# A nanobody against a DUF5615 domain-containing protein

The surface this nanobody covers takes in the end of a helix, neighbouring strands and several loops, and it mixes hydrophobic side chains with polar groups. It belongs to a DUF5615 domain-containing protein from a Candidatus Woesearchaeota archaeon. Nothing here has been tested at the bench: the structures and all effects on binding are computed predictions.

Target sequence: MDTQVFFLLEYNLQPLQMLLRGFRCSCFLPTDQEIGLSNDAEDPDIIARVSQQKIDLGIDRIIITRDKSFTTHLGNNKIKVIILNDKTKKHLFYNMRMKSLAKEIVATAQNMLQKSQGEQAIALLNALNSINN

Starting nanobody: QVQLQESGGGLVQAGGSLRLSCAASGYTVSTNTTGWYRQAPGKEREFVAAIRSDGSTRYADSVKGRFTISRDNAKNTVYLQMNSLKPEDTAVYYCAAVDLRRGGKFYWGQGTQVTVSS

In silico complex, binder last:
């Protein structure tokens, strides 16, 4: 049974938006109307908005970020995060391996929703291996 | 093809009541989350109330105890009963549909003005 997956992407990951939607996932940026944050929103603001929408609307969004320090703001929040470990950063968006990375993100998200339903979860994906192949 | 038709707004004196309605088409209220947001002049749109697919309800702290959200699944309609209205409740009220079958996309109604006079 496919669980509907809802993502929130950090702004610099915008190219992943359409790829993840191609896997039938919901995917928004912080500045999209559905989220309503400014483009200079900080990690605590993002966490608060995602947590509030989970409470208010029942949407358990998974945050995708390249910022490992994002987790220092989680505290006891029941937020799910996928961290992309990517040192090449700008090349991520032009590599034909982006579809493979998106597929791995979706698989990770589905596992998180199954095994950590309603709870905090953190996963690290190594995007550099996808690019170097 | 999601369409949300809001009604029931108007001018009311403080302490009064209004009932807002949101009739939906192209969207099934019973299997999704539907709610109400409001926006006062010069402020950001803020959450008011929601009813989820399992029937559970959620309210902003500022309206808890005074507002009641409900739905009629046969009419595919969501209601917001607003009692003990205060001037600070003055805003444009928007119905919000979160269509879980369409990736959780939000659809908004046109808004209905609620004005509470002292």
């Amino acid at each position: 049974m496919d669980t509907q997956v809802f993502f929130l992407l950090e702004y610099n990951l915008q190219p992943l938006q359409m790829l993840l939607r191609g896997f039938r996932c919901s995917c928004f940026l912080p500045t999209d109307q559905e989220i309503g944050l400014s483009n200079d929103a900080e990690d605590p603001d993002i966490i608060a908005r995602v947590s509030q929408q989970k409470i208010d609307l029942g949407i358990d969004r998974i945050i995708i970020t390249r910022d490992k320090s994002f987790t220092t703001h989680l505290g006891n929040n029941k937020i799910k995060v996928i961290i992309l470990n990517d040192k090449t950063k700008k090349h991520l968006f032009y590599n034909m391996r982006m579809k493979s990375l998106a597929k791995e993100i979706v698989a990770t998200a589905q596992n998180m929703l199954q095994k950590s339903q309603g709870e905090q979860a953190i996963a690290l994906l190594n995007a550099l291996n996808s690019i170097n192949n | 093809q999601v369409q949300l038709q809001e009604s029931g707004g108007g001018l009311v004196q403080a302490g009064g009541s209004l009932r807002l309605s949101c009739a939906a088409s192209g969207y099934t209220v019973s299997t999704n989350t539907t709610g109400w947001y409001r926006q006062a002049p010069g402020k950001e749109r803020e959450f008011v109330a929601a009813i989820r697919s399992d029937g559970s309800t959620r309210y902003a702290d500022s309206v808890k105890g005074r507002f009641t959200i409900s739905r009629d699944n046969a009419k595919n309609t969501v209601y917001l009963q607003m009692n003990s209205l205060k001037p600070e409740d003055t805003a444009v009220y928007y119905c919000a549909a979160v269509d879980l079958r369409r990736g959780g996309k939000f659809y908004w109604g046109q808004g209905t003005q609620v004005t509470v006079s002292s």

Numbering runs sequentially along each chain and follows no antibody scheme. Every replacement is made in the nanobody, and each candidate is built on the best design so far and compared with it.

At the start, the nanobody's CDR1 and CDR2 loops and its framework residue Phe47 meet the target's helix end at Ile55, Asp56 and Leu57. CDR3 also reaches Leu57, as well as the target's Ser26 and Glu34.

## The helix end and the CDR3 contacts beside it

Problem: What happens with R58L in CDR2 and G104S in CDR3?

Solution: The modelled interface deteriorates. The nanobody's Arg58 starts out against the target's Ile55 and Asp56, while Gly104 only grazes Phe6, Ser26 and Phe28. The candidate cannot be placed reliably, so its new contacts are unknown. Leucine removes a positive charge beside an aspartate and serine adds bulk, and either could matter.

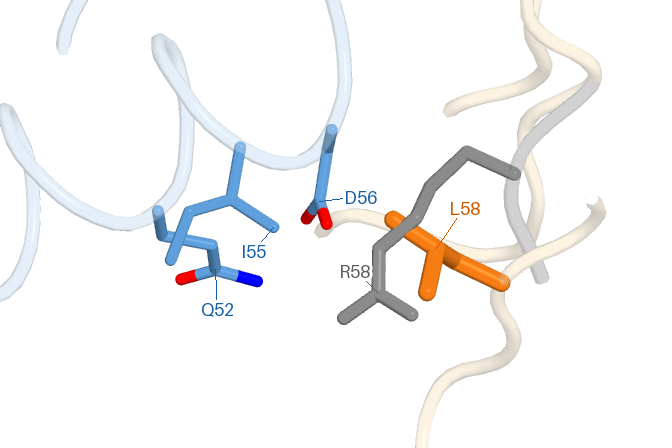
R58L near the target's Gln52, Ile55 and Asp56, with the old side chain in gray, the new one in orange and target residues in blue. Only one of the repeated predictions is pictured each time, with dashes for its possible hydrogen bonds; only those that persist from model to model count as bonds in the text.

Problem: How does CDR3 respond to G104E with F106L?

Solution: The pair is predicted to be damaging. Glutamate puts a charged side chain where glycine skims the target's strands, and leucine replaces a ring resting on the target's Glu34 and Leu57. No dependable binding geometry emerges, and the effects cannot be separated.

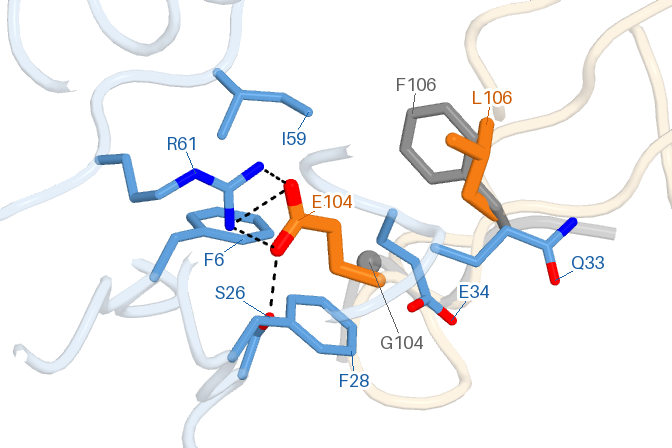
G104E and F106L with the target's Phe6, Ser26, Phe28, Glu34 and Ile59.

Problem: What if R58L is paired with T33S in CDR1?

Solution: The modelled interaction gets weaker. The nanobody's Thr33 lies against the target's Leu57 and hydrogen-bonds to its backbone. Serine keeps the hydroxyl but lacks the methyl group, which may loosen that fit. The arginine beside the target's Asp56 goes too, however, and the resulting complex is too uncertain to inspect.

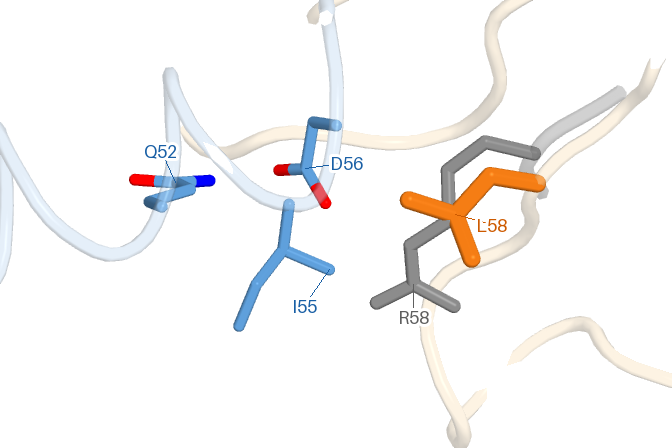
R58L beside the target's Ile55 and Asp56.

Problem: What comes of R58Y in CDR2 with L100T in CDR3?

Solution: This combination is predicted to be damaging, and its position on the target is unresolved. Tyrosine offers a neutral ring in place of the arginine on the target's Ile55 and Asp56. Threonine shortens a leucine that only brushes Gln4 and Phe6. Every candidate lacking Arg58 has fallen behind, which suggests it is useful, though it is never replaced alone.

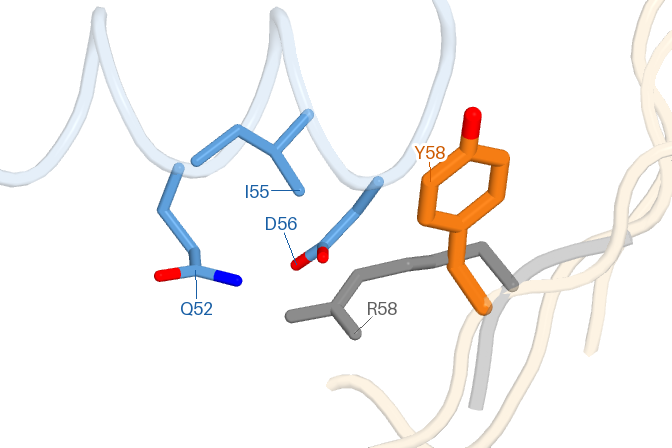
R58Y with the target's Gln52, Ile55 and Asp56.

Problem: What does R52N do on its own in CDR2?

Solution: The modelled interface deteriorates. The nanobody's Arg52 donates a hydrogen bond to the backbone of the target's Ile55, and without it the model finds no convincing arrangement. Asparagine can also donate hydrogen bonds, but it is much shorter and neutral. Reach and charge probably both count, since exposed carbonyls at a helix end suit a positive group.

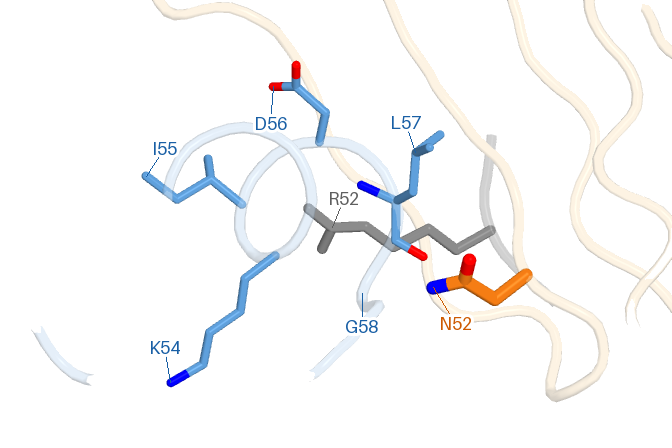
R52N by the target's stretch from Lys54 to Gly58.

Problem: How do A50N in CDR2 and G103A in CDR3 fare together?

Solution: They make the modelled interaction weaker and leave the placement in doubt. The nanobody's Ala50 sits at the fringe of the target's Asp56 and Leu57, where a larger, polar asparagine might not fit. Gly103 bonds to the target's Ser26 through its backbone, which alanine could in principle still do. Neither replacement is isolated.

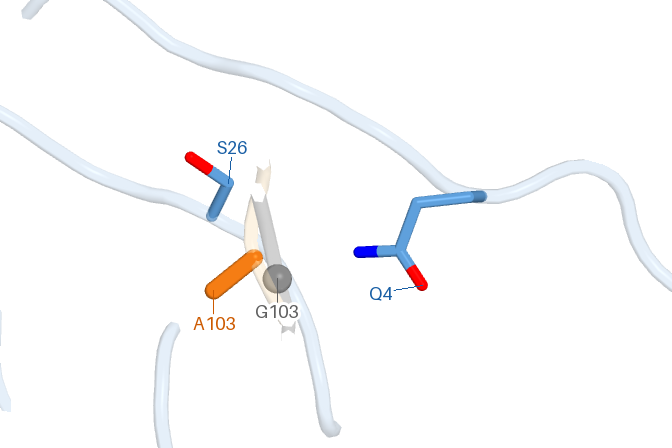
G103A near the target's Gln4 and Ser26.

Problem: What is the effect of F106K alone in CDR3?

Solution: It is predicted to be damaging. The nanobody's Phe106 leans on the target's Glu34 and Leu57. Lysine might seem a partner for the glutamate, but the model yields no trustworthy complex. A long, positive side chain may be unwelcome so near the target's hydrophobic Leu57 and positive Arg61.

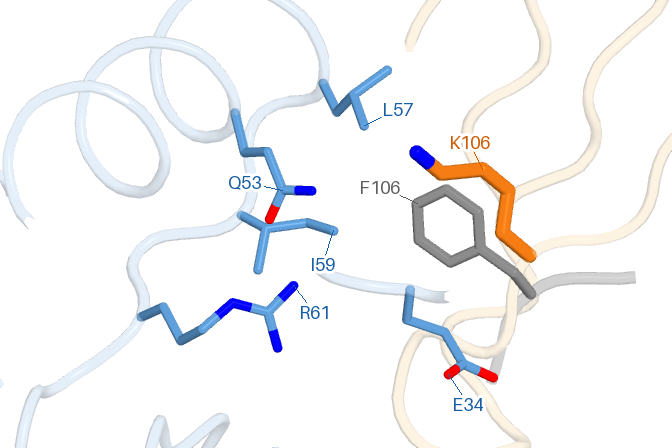
F106K among the target's Glu34, Leu57, Ile59 and Arg61.

Problem: What follows from T33M in CDR1 plus K105Y in CDR3?

Solution: The modelled interface deteriorates, with no reliable new contacts to read. Methionine lacks the hydroxyl that lets Thr33 bond to the backbone of the target's Leu57. Tyrosine removes the charge of Lys105, which makes only glancing contact with the target's Phe28 and Glu34. Either loss could contribute.

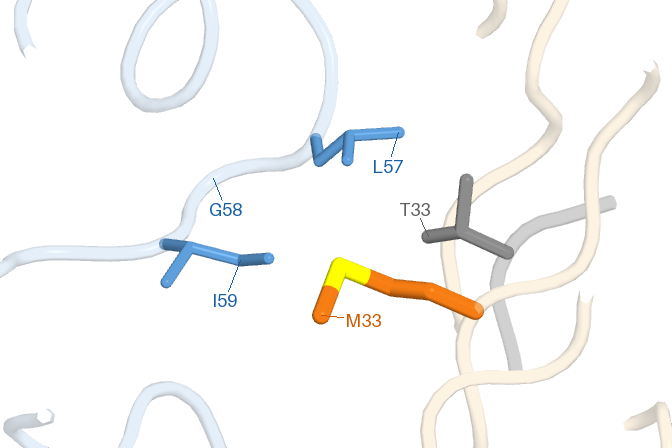
T33M next to the target's Leu57, Gly58 and Ile59.

## The CDR3 tip and the target's strands

Problem: What does G103S alone do in CDR3?

Solution: The modelled interface improves. Serine keeps the backbone hydrogen bond to the target's Ser26, and the nanobody's Arg102 gains a backbone bond to the target's Gln4. Serine is less flexible than glycine and may settle the loop in a suitable shape. This also hints that A50N is the greater burden in the earlier pairing with G103A. G103S is carried forward.

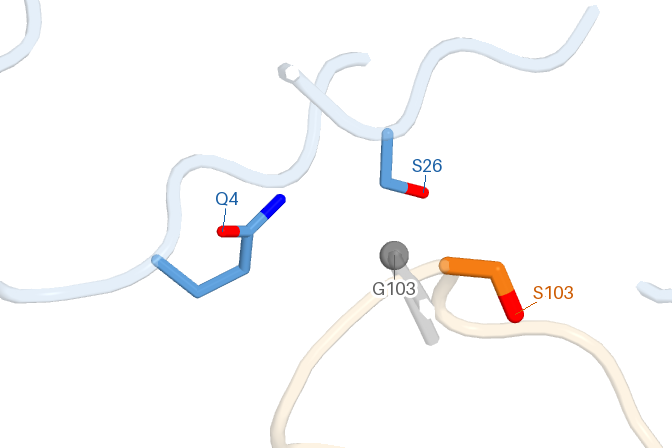
G103S with the target's Gln4 and Ser26.

Problem: How does the design take R52A in CDR2 with K105R in CDR3?

Solution: The modelled interaction gets much weaker, and the nanobody has no credible position. Alanine cannot supply the side-chain bond that Arg52 makes to the target's Ile55 backbone. K105R keeps the positive charge near the target's Phe28 and Glu34. Given the result for R52N, losing Arg52 is the likelier cause.

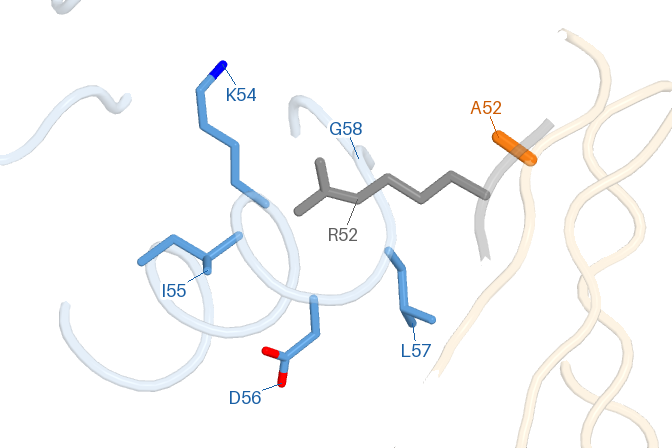
R52A near the target's Ile55, Asp56 and Leu57.

Problem: What happens when CDR3 receives L100V and S103T?

Solution: The pair is predicted to be advantageous. The nanobody's Leu100 by now rests on the target's Ile59, and valine does the same. Threonine preserves the backbone bond to the target's Ser26, so the contacts do not explain the gain. Both new residues branch close to the backbone and might stiffen the loop. Both join the best design so far.

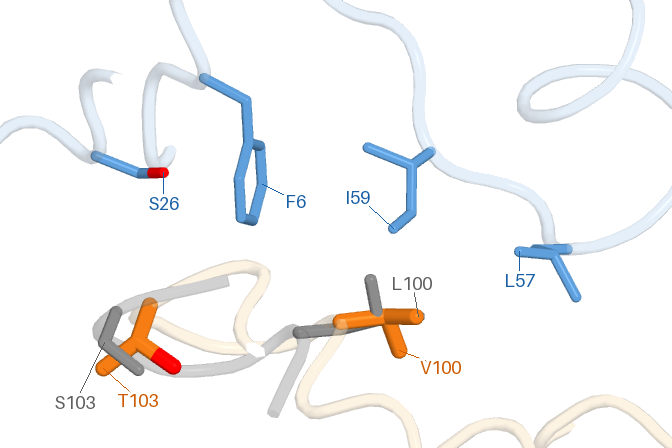
L100V and S103T with the target's Phe6, Ser26, Leu57 and Ile59.

Problem: What about R101Y, also in CDR3?

Solution: Here the modelled interface deteriorates. Arginine and tyrosine alike only skim the target's Gln4 and Phe6, so the ring finds no real packing partner. The contacts offer no reason for the decline.

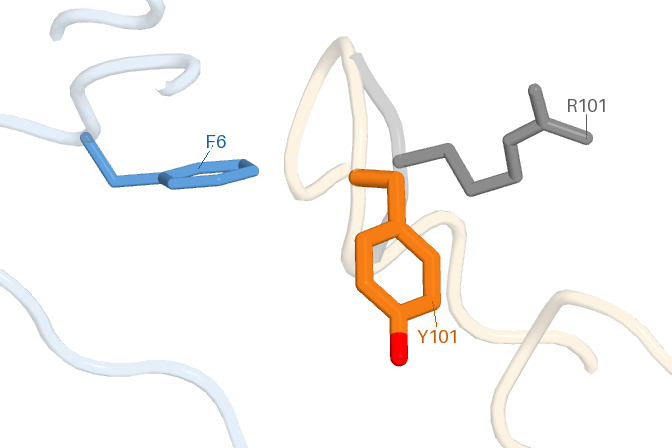
R101Y near the target's Phe6.

## CDR3 around the target's Phe28 and Glu34

Problem: How do R101T and F106W fare together in CDR3?

Solution: The modelled interaction gets weaker. Thr101 stays as peripheral as the arginine. Trp106 still lies on the target's Glu34 and Leu57, but lacks the backbone bond to Gln33 that Phe106 makes in the best design so far. The nanobody's Val98 also loses contact with the target's Ile59. The larger ring may displace the loop, though losing Arg101 could contribute.

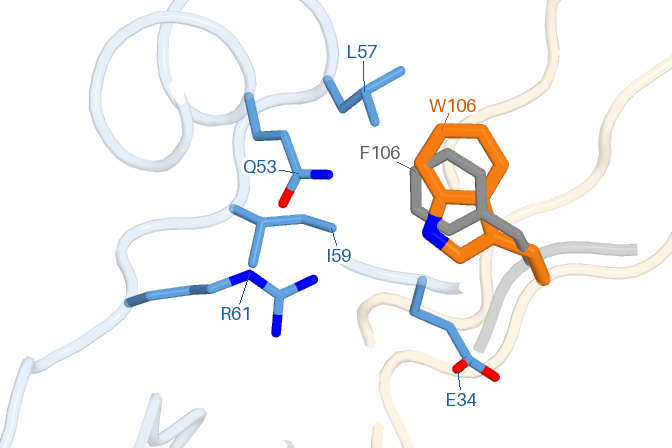
F106W with the target's Glu34, Leu57, Ile59 and Arg61.

Problem: What results from K105R with F106T in CDR3?

Solution: The modelled interface improves. Arg105 rests on the target's Phe28, as lysine does, and adds a salt bridge to Glu34. Thr106 gives up the ring's packing on Glu34 and Leu57, but its backbone now bonds to Glu34 as well as Gln33. The smaller residue may let the loop draw closer, while arginine's flat, charged tip suits both an aromatic ring and a carboxylate. The credit cannot be divided, and both replacements are kept.

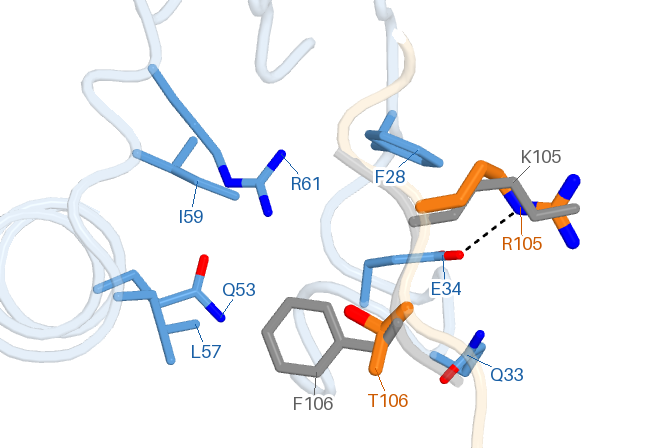
K105R and F106T with the target's Phe28, Gln33, Glu34 and Leu57.

Problem: What does G104S do by itself in this CDR3?

Solution: It is predicted to be damaging. Where glycine makes only faint contact, serine presses on the target's Phe6 and Ile59 and hydrogen-bonds to Ser26 and Arg61. Yet the nanobody's Arg105 comes off Phe28, and Thr106 loses its backbone bonds to Gln33 and Glu34. A side chain here seems to push its neighbours out of place, consistent with the earlier serine and glutamate candidates. Local gains can cost more elsewhere.

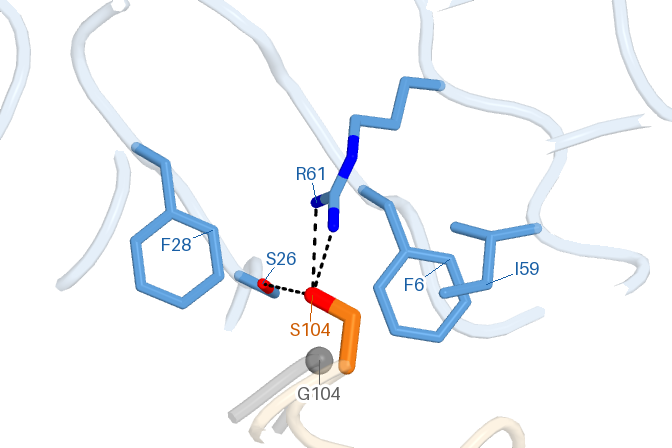
G104S among the target's Phe6, Ser26, Phe28, Ile59 and Arg61.

Problem: What is the outcome of V100I with R105L in CDR3?

Solution: The modelled interface deteriorates sharply, and no reliable arrangement is found. Isoleucine enlarges a valine that now sits only loosely by the target's Phe6, Leu57 and Ile59. Leucine cannot make Arg105's salt bridge to the target's Glu34. That loss is the more plausible cause, although it is not tested alone.

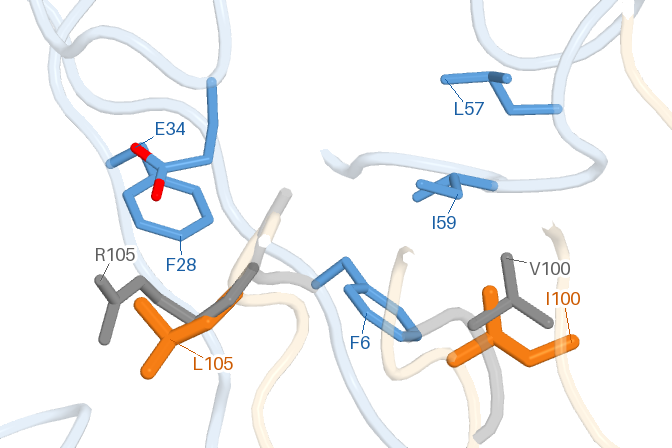
V100I and R105L with the target's Phe6, Phe28, Glu34, Leu57 and Ile59.

## The whole interface

The best design overall carries L100V, G103T (reached through serine), K105R and F106T, all in CDR3. Its modelled interaction is much stronger than that of the starting nanobody, although the predicted interface is only moderately certain.

Final nanobody: QVQLQESGGGLVQAGGSLRLSCAASGYTVSTNTTGWYRQAPGKEREFVAAIRSDGSTRYADSVKGRFTISRDNAKNTVYLQMNSLKPEDTAVYYCAAVDVRRTGRTYWGQGTQVTVSS

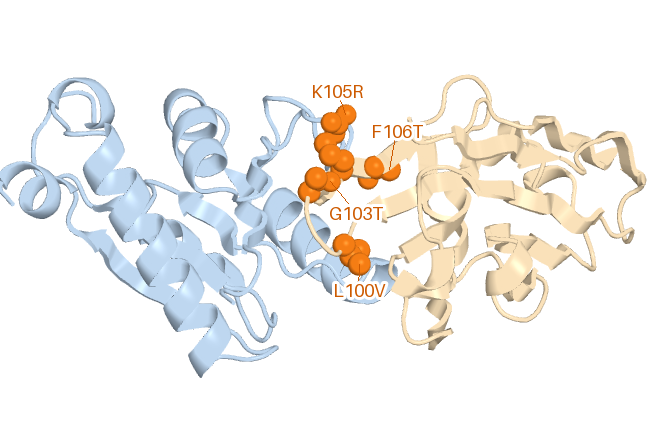
The whole final complex, with the target in pale blue, the nanobody in pale orange and the side chains that differ from the start as orange spheres.

At the target's helix end, the predictions favor the original nanobody residues. Arg52 supplies a long, positive donor for the Ile55 backbone, and Thr33 a compact hydroxyl-bearing side chain for the Leu57 backbone. Both join Val98 in covering Leu57, while Phe47 and Arg58 lie on Asp56. The evidence is most direct for Arg52, as Thr33 and Arg58 change only in pairs.

Along the target's strands and loops, the predictions favor a CDR3 that bonds through its backbone: Arg102 to Gln4, Thr103 to Ser26, and Thr106 to Gln33 and Glu34. Compact residues suit nanobody positions 100, 103 and 106, with glycine at 104. Arginine at 105 serves the target's Phe28 and Glu34, and the framework's Trp108 adds a hydrogen bond to Gln33.

The predictions argue against shortening Arg52, adding a side chain at 104, or putting lysine at 106 or tyrosine at 101. With less certainty, they also discourage tryptophan at 106 and removing the positive charge at 58 or 105.